# A nanobody against cobalt-precorrin 5A hydrolase

A phenylalanine stands out on one helix of cobalt-precorrin 5A hydrolase from Phyllobacteriaceae, with an aspartate and an arginine as neighbors and an isoleucine-rich strand alongside. This mix of charged and nonpolar surface is the site for our nanobody. The structures and outcomes discussed here are all computed, and none has been measured.

Target sequence, possibly one domain of the protein: MIVAGIGSRKGVSREQVLGAINTALGVHDLDIARLDALATGKLKQHEDAIFQAGRQLRRAIIIVGDAELAEAGKRARTHSELSLEATGAPSLSEAAALAAAGPGSRLLGPRIVREAVTCAIAISGDKA

Starting nanobody: QVQLQESGGGLVMTGGSLRLSCAVSGRISDAMLVAWFRQAPGKEREFVSGMWWGSGITYSADSVKDRFTISRDKTKNTVYLQMNSLKPEDTAVYYCAAASPLYDRDNYNADDFDYWGQGTQVTVSS

Predicted structure:
């Protein structure tokens, strides 16, 4: 299972979210067809652009609760004070991707940042 | 196609416990949401608890979140609902449901679930 974790400022567009996803996949030489789901934190559950991107990509959007974000955030590669203050996790996009890819998941790399959107890619453990 | 079969319902006294099981057959993906709904006589079907199959991330209705626990065993393709501290208000037919894919933020709406079990009766007596 390959998951794109999404963080953003308020009011980003669907195109900004899609652009960040495409950039993150490109960094890892992944085709969009390999992506199984999007994920984000509960704080972003009302950010329309993230859900509009999921509908356009035909991918489920996994909303990760604060406790799961904090726990998965211990494995994040990027530490953002803004993310910590807003979510309790050092990187919302990394923490959401790790949590939604399940136990034993790993990041393919640190988050990317593009036009006020962050995106990180996580992969589930073998046979998960 | 996914098929769901509930079991474990029955009669229990107030304060008692039951564990419901939902056997899942067919093709289940890590991006599916599996949930328990319940319907009391004369009421609409309401969300109880749900779980993303792959991640194990769970959601529960506020009325049950400190008494009911959803879990799964991926090797048995089974979802469980452990119901503790049961009250007469918990009396209902309990349904297992699955949705894939969900494109919406409102994961608690019965209309978004494509697959349903037949239901199992839970009766909580005084």
């Amino acid at each position: 299972m390959i998951v794109a974790g999404i963080g953003s400022r308020k009011g980003v567009s669907r195109e900004q979210v899609l652009g960040a996803i495409n950039t993150a996949l490109g960094v890892h030489d992944l085709d969009i067809a390999r992506l199984d789901a999007l994920a984000t934190g509960k704080l972003k559950q009302h950010e329309d652009a993230i859900f509009q991107a999921g509908r356009q990509l035909r991918r489920a959007i996994i909303i990760v609760g604060d406790a799961e974000l904090a726990e998965a955030g211990k494995r994040a590669r990027t530490h953002s004070e803004l993310s910590l203050e807003a979510t309790g996790a050092p990187s919302l996009s990394e923490a959401a991707a790790l949590a939604a890819a399940g136990p034993g998941s790993r990041l393919l790399g640190p988050r990317i940042v593009r036009e006020a959107v962050t995106c990180a890619i996580a992969i589930s453990g073998d046979k998960a | 196609q996914v098929q769901l079969q509930e079991s474990g319902g029955g009669l229990v006294m107030t304060g008692g416990s039951l564990r419901l099981s939902c056997a899942v057959s067919g093709r289940i993906s890590d991006a599916m949401l599996v949930a328990w709904f319940r319907q009391a006589p004369g009421k609409e079907r309401e969300f109880v608890s749900g779980m993303w199959w792959g991640s194990g991330i769970t959601y529960s209705a506020d009325s049950v979140k400190d008494r009911f626990t959803i879990s799964r065993d991926k090797t048995k393709n089974t979802v469980y609902l452990q119901m503790n501290s049961l009250k007469p208000e918990d009396t209902a037919v309990y349904y297992c449901a699955a949705a894939s894919p969900l494109y919406d933020r409102d994961n608690y709406n019965a209309d978004d679930f494509d697959y349903w079990g037949q239901g199992t009766q839970v009766t909580v007596s005084s």

Residues are numbered sequentially along each chain, without an antibody numbering scheme.

At the start, the binder's CDR2 loop covers the target's strand and nearby alanines. Trp52 lies against Ala60 and Ile62, Ser55 against Ala100, and Ile57 against Val64, while Tyr59 hydrogen-bonds to the backbone of Ile63. In CDR3, Tyr103 rests on the target's Arg55, Arg58 and Arg59. The binder's Arg105 forms a salt bridge with Asp48, leans on Phe51 and hydrogen-bonds to the Gln45 backbone. From CDR1, Asp30 reaches the target's Met1.

## CDR2 and CDR3 around the strand

The first candidate combines I57F and Y103R, and it is predicted to bind worse than the starting design. The binder's Phe57 spreads beyond the target's Val64 to Ile62, Glu68, Ala99 and Ala100, but Arg103 finds no steady partner where tyrosine lay against the arginines. The binder shifts, and its Tyr59 loses the hydrogen bond to the strand. Since the mutations arrive together, neither can take the blame alone.

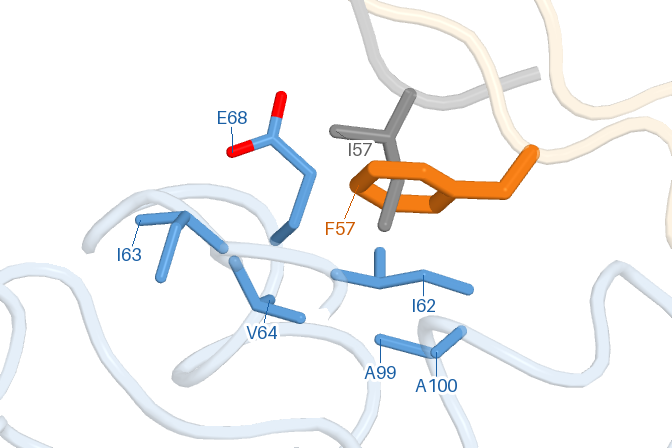
I57F near the target's Ile62, Val64, Glu68 and Ala100, with the old side chain in gray, the new one in orange and target residues in blue. Here and below, any dashes link polar atoms that lie close in one sampled model; only those that persist from model to model count as bonds in the text.

With D104G in CDR3, predicted affinity is higher than at the start. The aspartate only grazes the target's Phe51, and glycine grazes Phe51 and Ile61, while the binder's Tyr103 loses contact with Arg58. These contacts hardly explain the gain. Removing a charge beside nonpolar groups may help, as may a more flexible backbone. This becomes the best design so far.

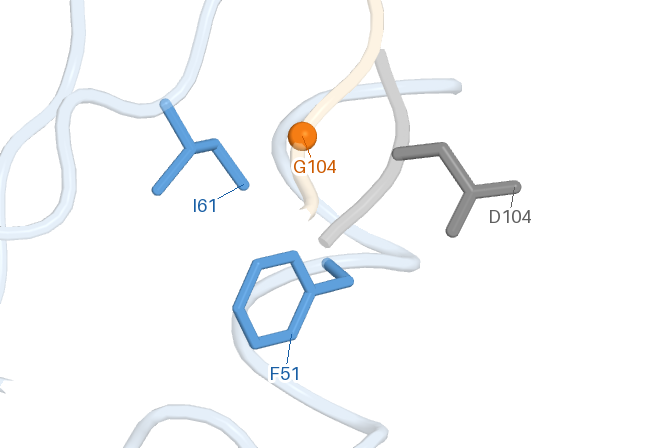
D104G beside the target's Phe51 and Ile61.

W52Y makes a far poorer predicted binder. The CDR2 tryptophan covers the target's Ala60 and Ile62, whereas the tyrosine variant cannot be placed on the target reliably. The smaller, more polar ring probably fails to replace the broad indole surface, and Trp52 stays.

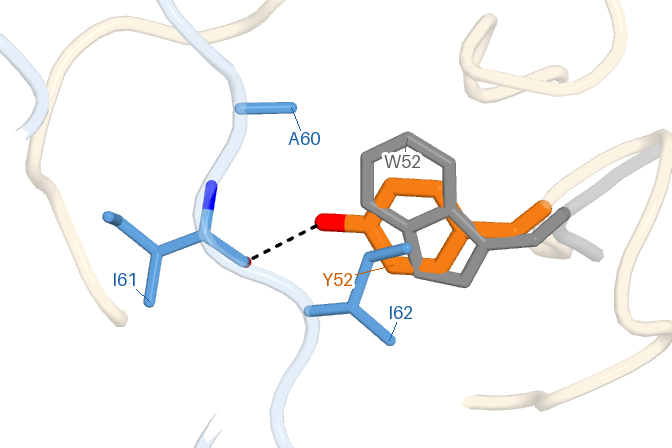
W52Y with the target's Ala60, Ile61 and Ile62.

D106T, in CDR3, is predicted to bind worse than the best design so far. The aspartate only brushes the target's Gln45, while threonine settles against Ile63, and the binder's Tyr103 regains Arg58. Added contact does not account for the decline; perhaps a branched side chain restricts the loop.

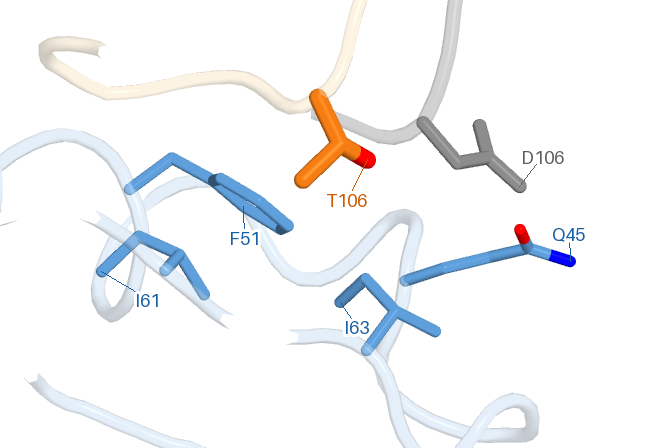
D106T among the target's Gln45, Phe51, Ile61 and Ile63.

## CDR2 along the strand and the alanines

Predicted affinity is far lower with I57V. In the best design so far, the binder's Ile57 lightly touches the target's Ile62, Ile63, Val64, Ala99 and Ala100. Valine is just one carbon smaller, yet the complex has no dependable arrangement. Such light contacts do not readily explain so large a loss, though isoleucine may fit this hollow unusually well.

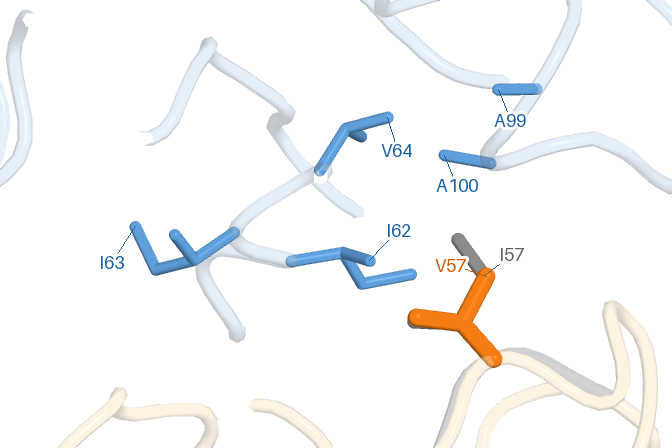
I57V laid onto the earlier design's pose, near the target's Ile62, Val64, Ala99 and Ala100.

The Y59M candidate is a poorer predicted binder. The binder's tyrosine both lies against the target's Ile63 and hydrogen-bonds to its backbone. Methionine has no hydroxyl and makes no lasting contact. CDR3 gains contacts, including a hydrogen bond from the Gly104 backbone to the target's Arg55, but these apparently do not compensate.

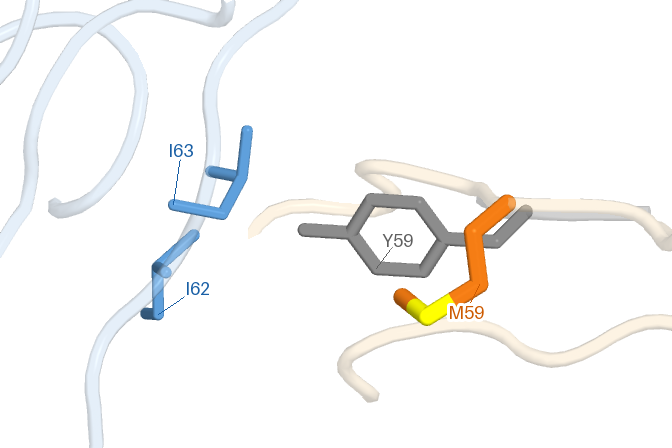
Y59M next to the target's Ile62 and Ile63.

S55K is predicted to bind far worse. The binder's small serine sits against the target's Ala100, and with lysine there the prediction settles on no convincing complex. A long, charged side chain probably lacks room here. The best design so far still carries only D104G.

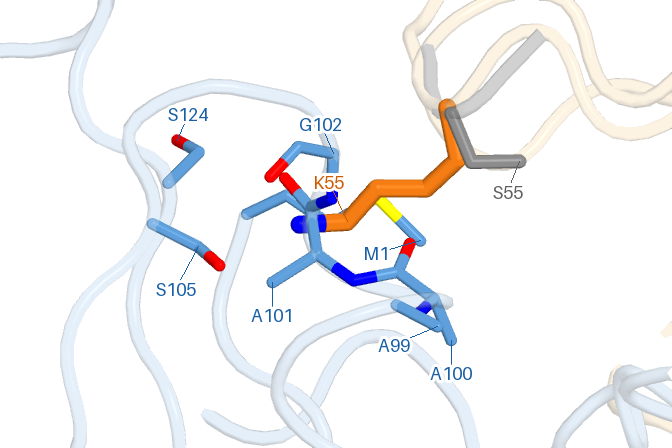
S55K laid onto the earlier design's pose, near the target's Met1, Ala99, Ala100 and Gly102.

## CDR3 beside the target's arginines

L102D lowers predicted affinity. The binder's leucine skims the target's Arg59 and Ala60, and aspartate skims Arg58 and Arg59 without forming a salt bridge. A nearby positive charge does not guarantee that an acid finds a partner, and the loss of nonpolar surface may be what matters.

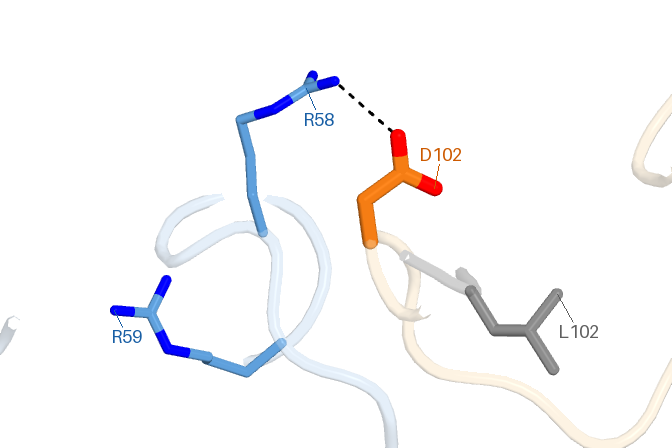
L102D near the target's Arg58 and Arg59, with the old binder laid onto the new pose.

Together, P101V and R105D give a far poorer predicted binder. The binder's Pro101 has no steady contact, and valine just reaches the target's Arg58. Arg105 only grazes Gln45 in the best design so far, and aspartate grazes Gln45, Phe51 and Ile63. An acid near the target's Asp48 could be repelled, but losing proline could also disturb the loop, and this candidate cannot separate the two effects.

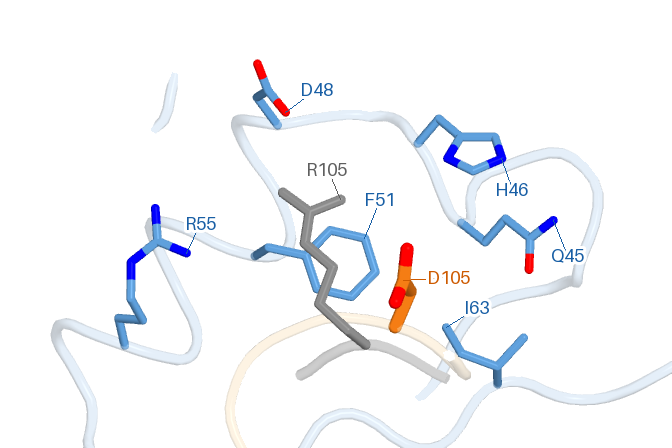
R105D amid the target's Gln45, Asp48, Phe51 and Ile63.

L102F is predicted to bind better. The binder's light contact moves from the target's Arg59 and Ala60 to Ala60 and Ile61. Its neighbors also engage: Pro101 meets Ala60, Tyr103 meets Arg58, and Arg105 meets Asp48. The ring may help seat the whole loop, and a preference for nonpolar bulk would also fit the aspartate result. L102F joins D104G in the best design so far.

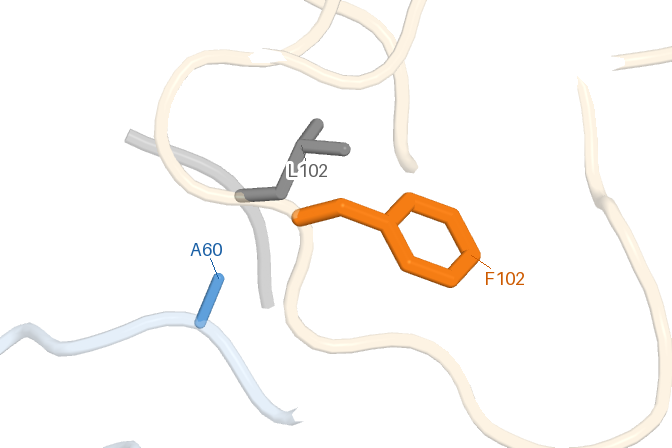
L102F beside the target's Ala60.

Y103R, now on its own, is predicted to bind worse. Tyrosine lies against the target's Arg55 and Arg58. The arginine instead hydrogen-bonds to the Asp36 backbone and presses against Arg59, bringing like charges together. The binder's Pro101 and Arg105 also lose their contacts with Ala60 and Asp48. In this loop, the new hydrogen bond seems not to cover those costs.

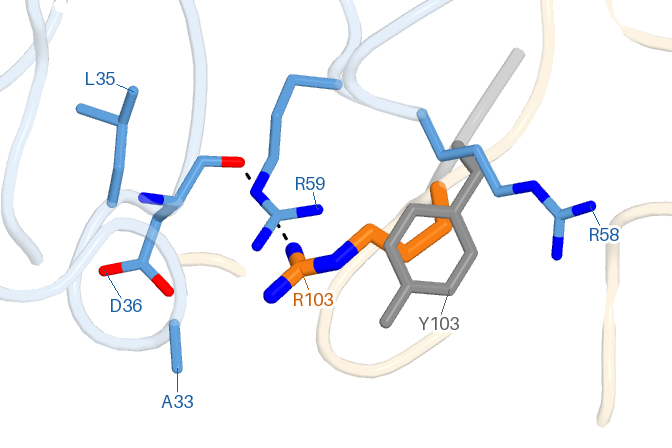
Y103R near the target's Asp36, Arg58 and Arg59, with the old binder laid onto the new pose.

Pairing D30Q with Y103D makes predicted affinity far lower. Before the mutations, the binder's Asp30 touches the target's Met1, and Tyr103 rests on Arg55 and Arg58. Afterward there is no trustworthy complex to inspect. Aspartate may be too short to replace the ring despite its complementary charge, but the CDR1 mutation could equally be responsible.

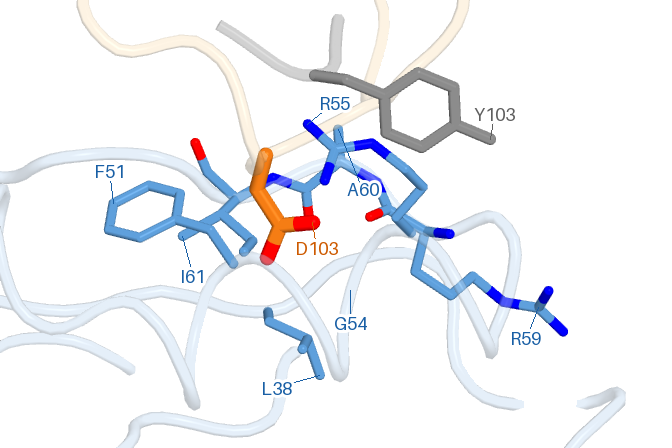
Y103D laid onto the earlier design's pose, among the target's Phe51, Arg55, Arg59 and Ile61.

## CDR3 across the helix and its flanking loops

D106Y is a far poorer predicted binder. In the best design so far, the binder's Asp106 rests against the target's His46, whereas tyrosine only brushes Gln45. The contacts of Pro101 with Ala60 and of Arg105 with Asp48 disappear too, suggesting that the bulky ring unsettles the loop.

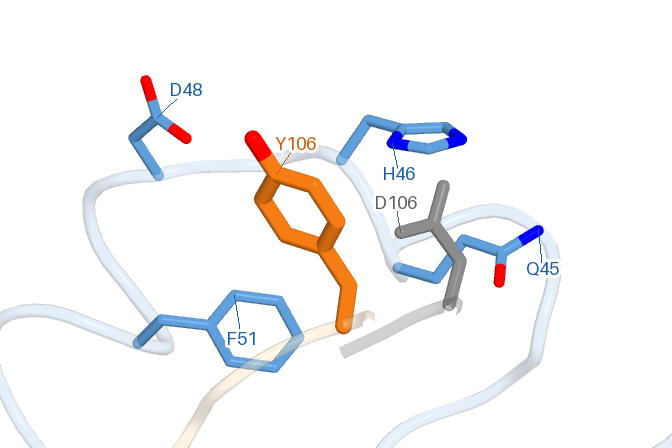
D106Y near the target's Gln45, His46, Asp48 and Phe51.

D106G raises predicted affinity. Glycine gives up the contact with the target's His46 and only lightly touches Gln45 and Ile63, so direct contacts do not explain the gain. Since threonine and tyrosine both fare worse than aspartate, this position may benefit from minimal bulk or a freer backbone. The best design so far now carries L102F, D104G and D106G.

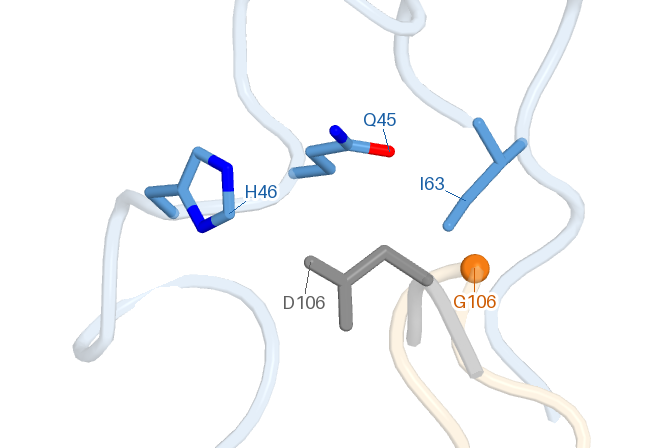
D106G with the target's Gln45, His46 and Ile63.

The candidate combining P101N and Y103R is predicted to bind better, and both mutations are kept. Where proline rests on the target's Ala60, asparagine lightly touches Arg58, Arg59 and Ala60. The binder's Arg103 trades the tyrosine's contacts with Arg55 and Arg58 for a position along Gly54, Arg55, Ala60 and Ile61, and hydrogen-bonds to the Arg59 backbone. Its Phe102 gains a backbone-to-backbone hydrogen bond with Ile61, and Arg105 meets Gln45.

Earlier candidates with Y103R have lower predicted affinity than the designs they come from, but they lack both Asn101 and Gly106. A more flexible loop may let arginine reach this new position, although no single mutation can be credited.

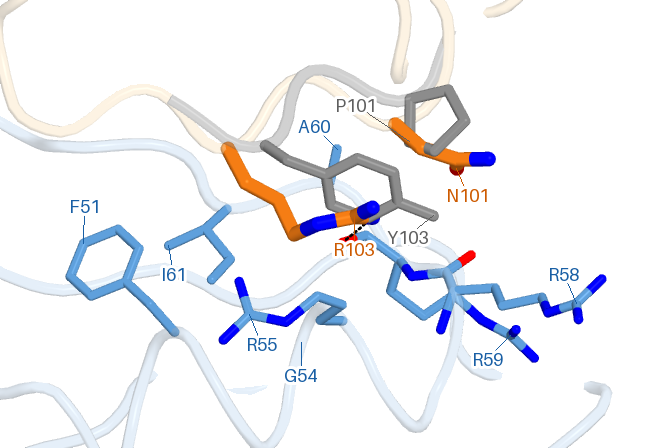
Y103R and P101N near the target's Gly54, Arg55, Arg59, Ala60 and Ile61.

## The whole interface

The best design overall carries P101N, L102F, Y103R, D104G and D106G, all in CDR3. It is predicted to bind far better than the starting nanobody, and its interface is modelled with confidence.

Final nanobody: QVQLQESGGGLVMTGGSLRLSCAVSGRISDAMLVAWFRQAPGKEREFVSGMWWGSGITYSADSVKDRFTISRDKTKNTVYLQMNSLKPEDTAVYYCAAASNFRGRGNYNADDFDYWGQGTQVTVSS

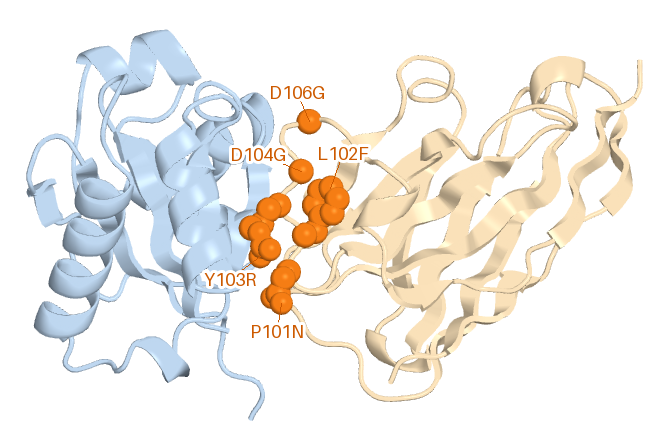
The final complex, with the target in pale blue, the binder in pale orange and the side chains that differ from the start as orange spheres.

The predictions favor a binder that holds the target's strand with both loops. In CDR2, they favor the broad ring of Trp52 over the target's Ala60, Ile61 and Ile62, a small Ser55 against Ala100, and Ile57 beside Ala99. Tyr59 supplies a hydrogen bond to the Ile63 backbone. Even the conservative replacements W52Y and I57V are strongly disfavored, as is a long, charged residue at position 55.

In CDR3, the predictions favor phenylalanine at 102, its backbone bonded to the target's Ile61, and glycines at 104 and 106. Arg105 lies against Phe51 and forms a salt bridge with Asp48. Arg103 is favored only in the loop that also has Asn101 and Gly106. The predictions argue against threonine or tyrosine at 106, and against an acid at 102. No candidate that adds an acid to CDR3 improves predicted binding, despite the target's cluster of arginines, so close fit and backbone hydrogen bonds appear to be better guides here than charge alone.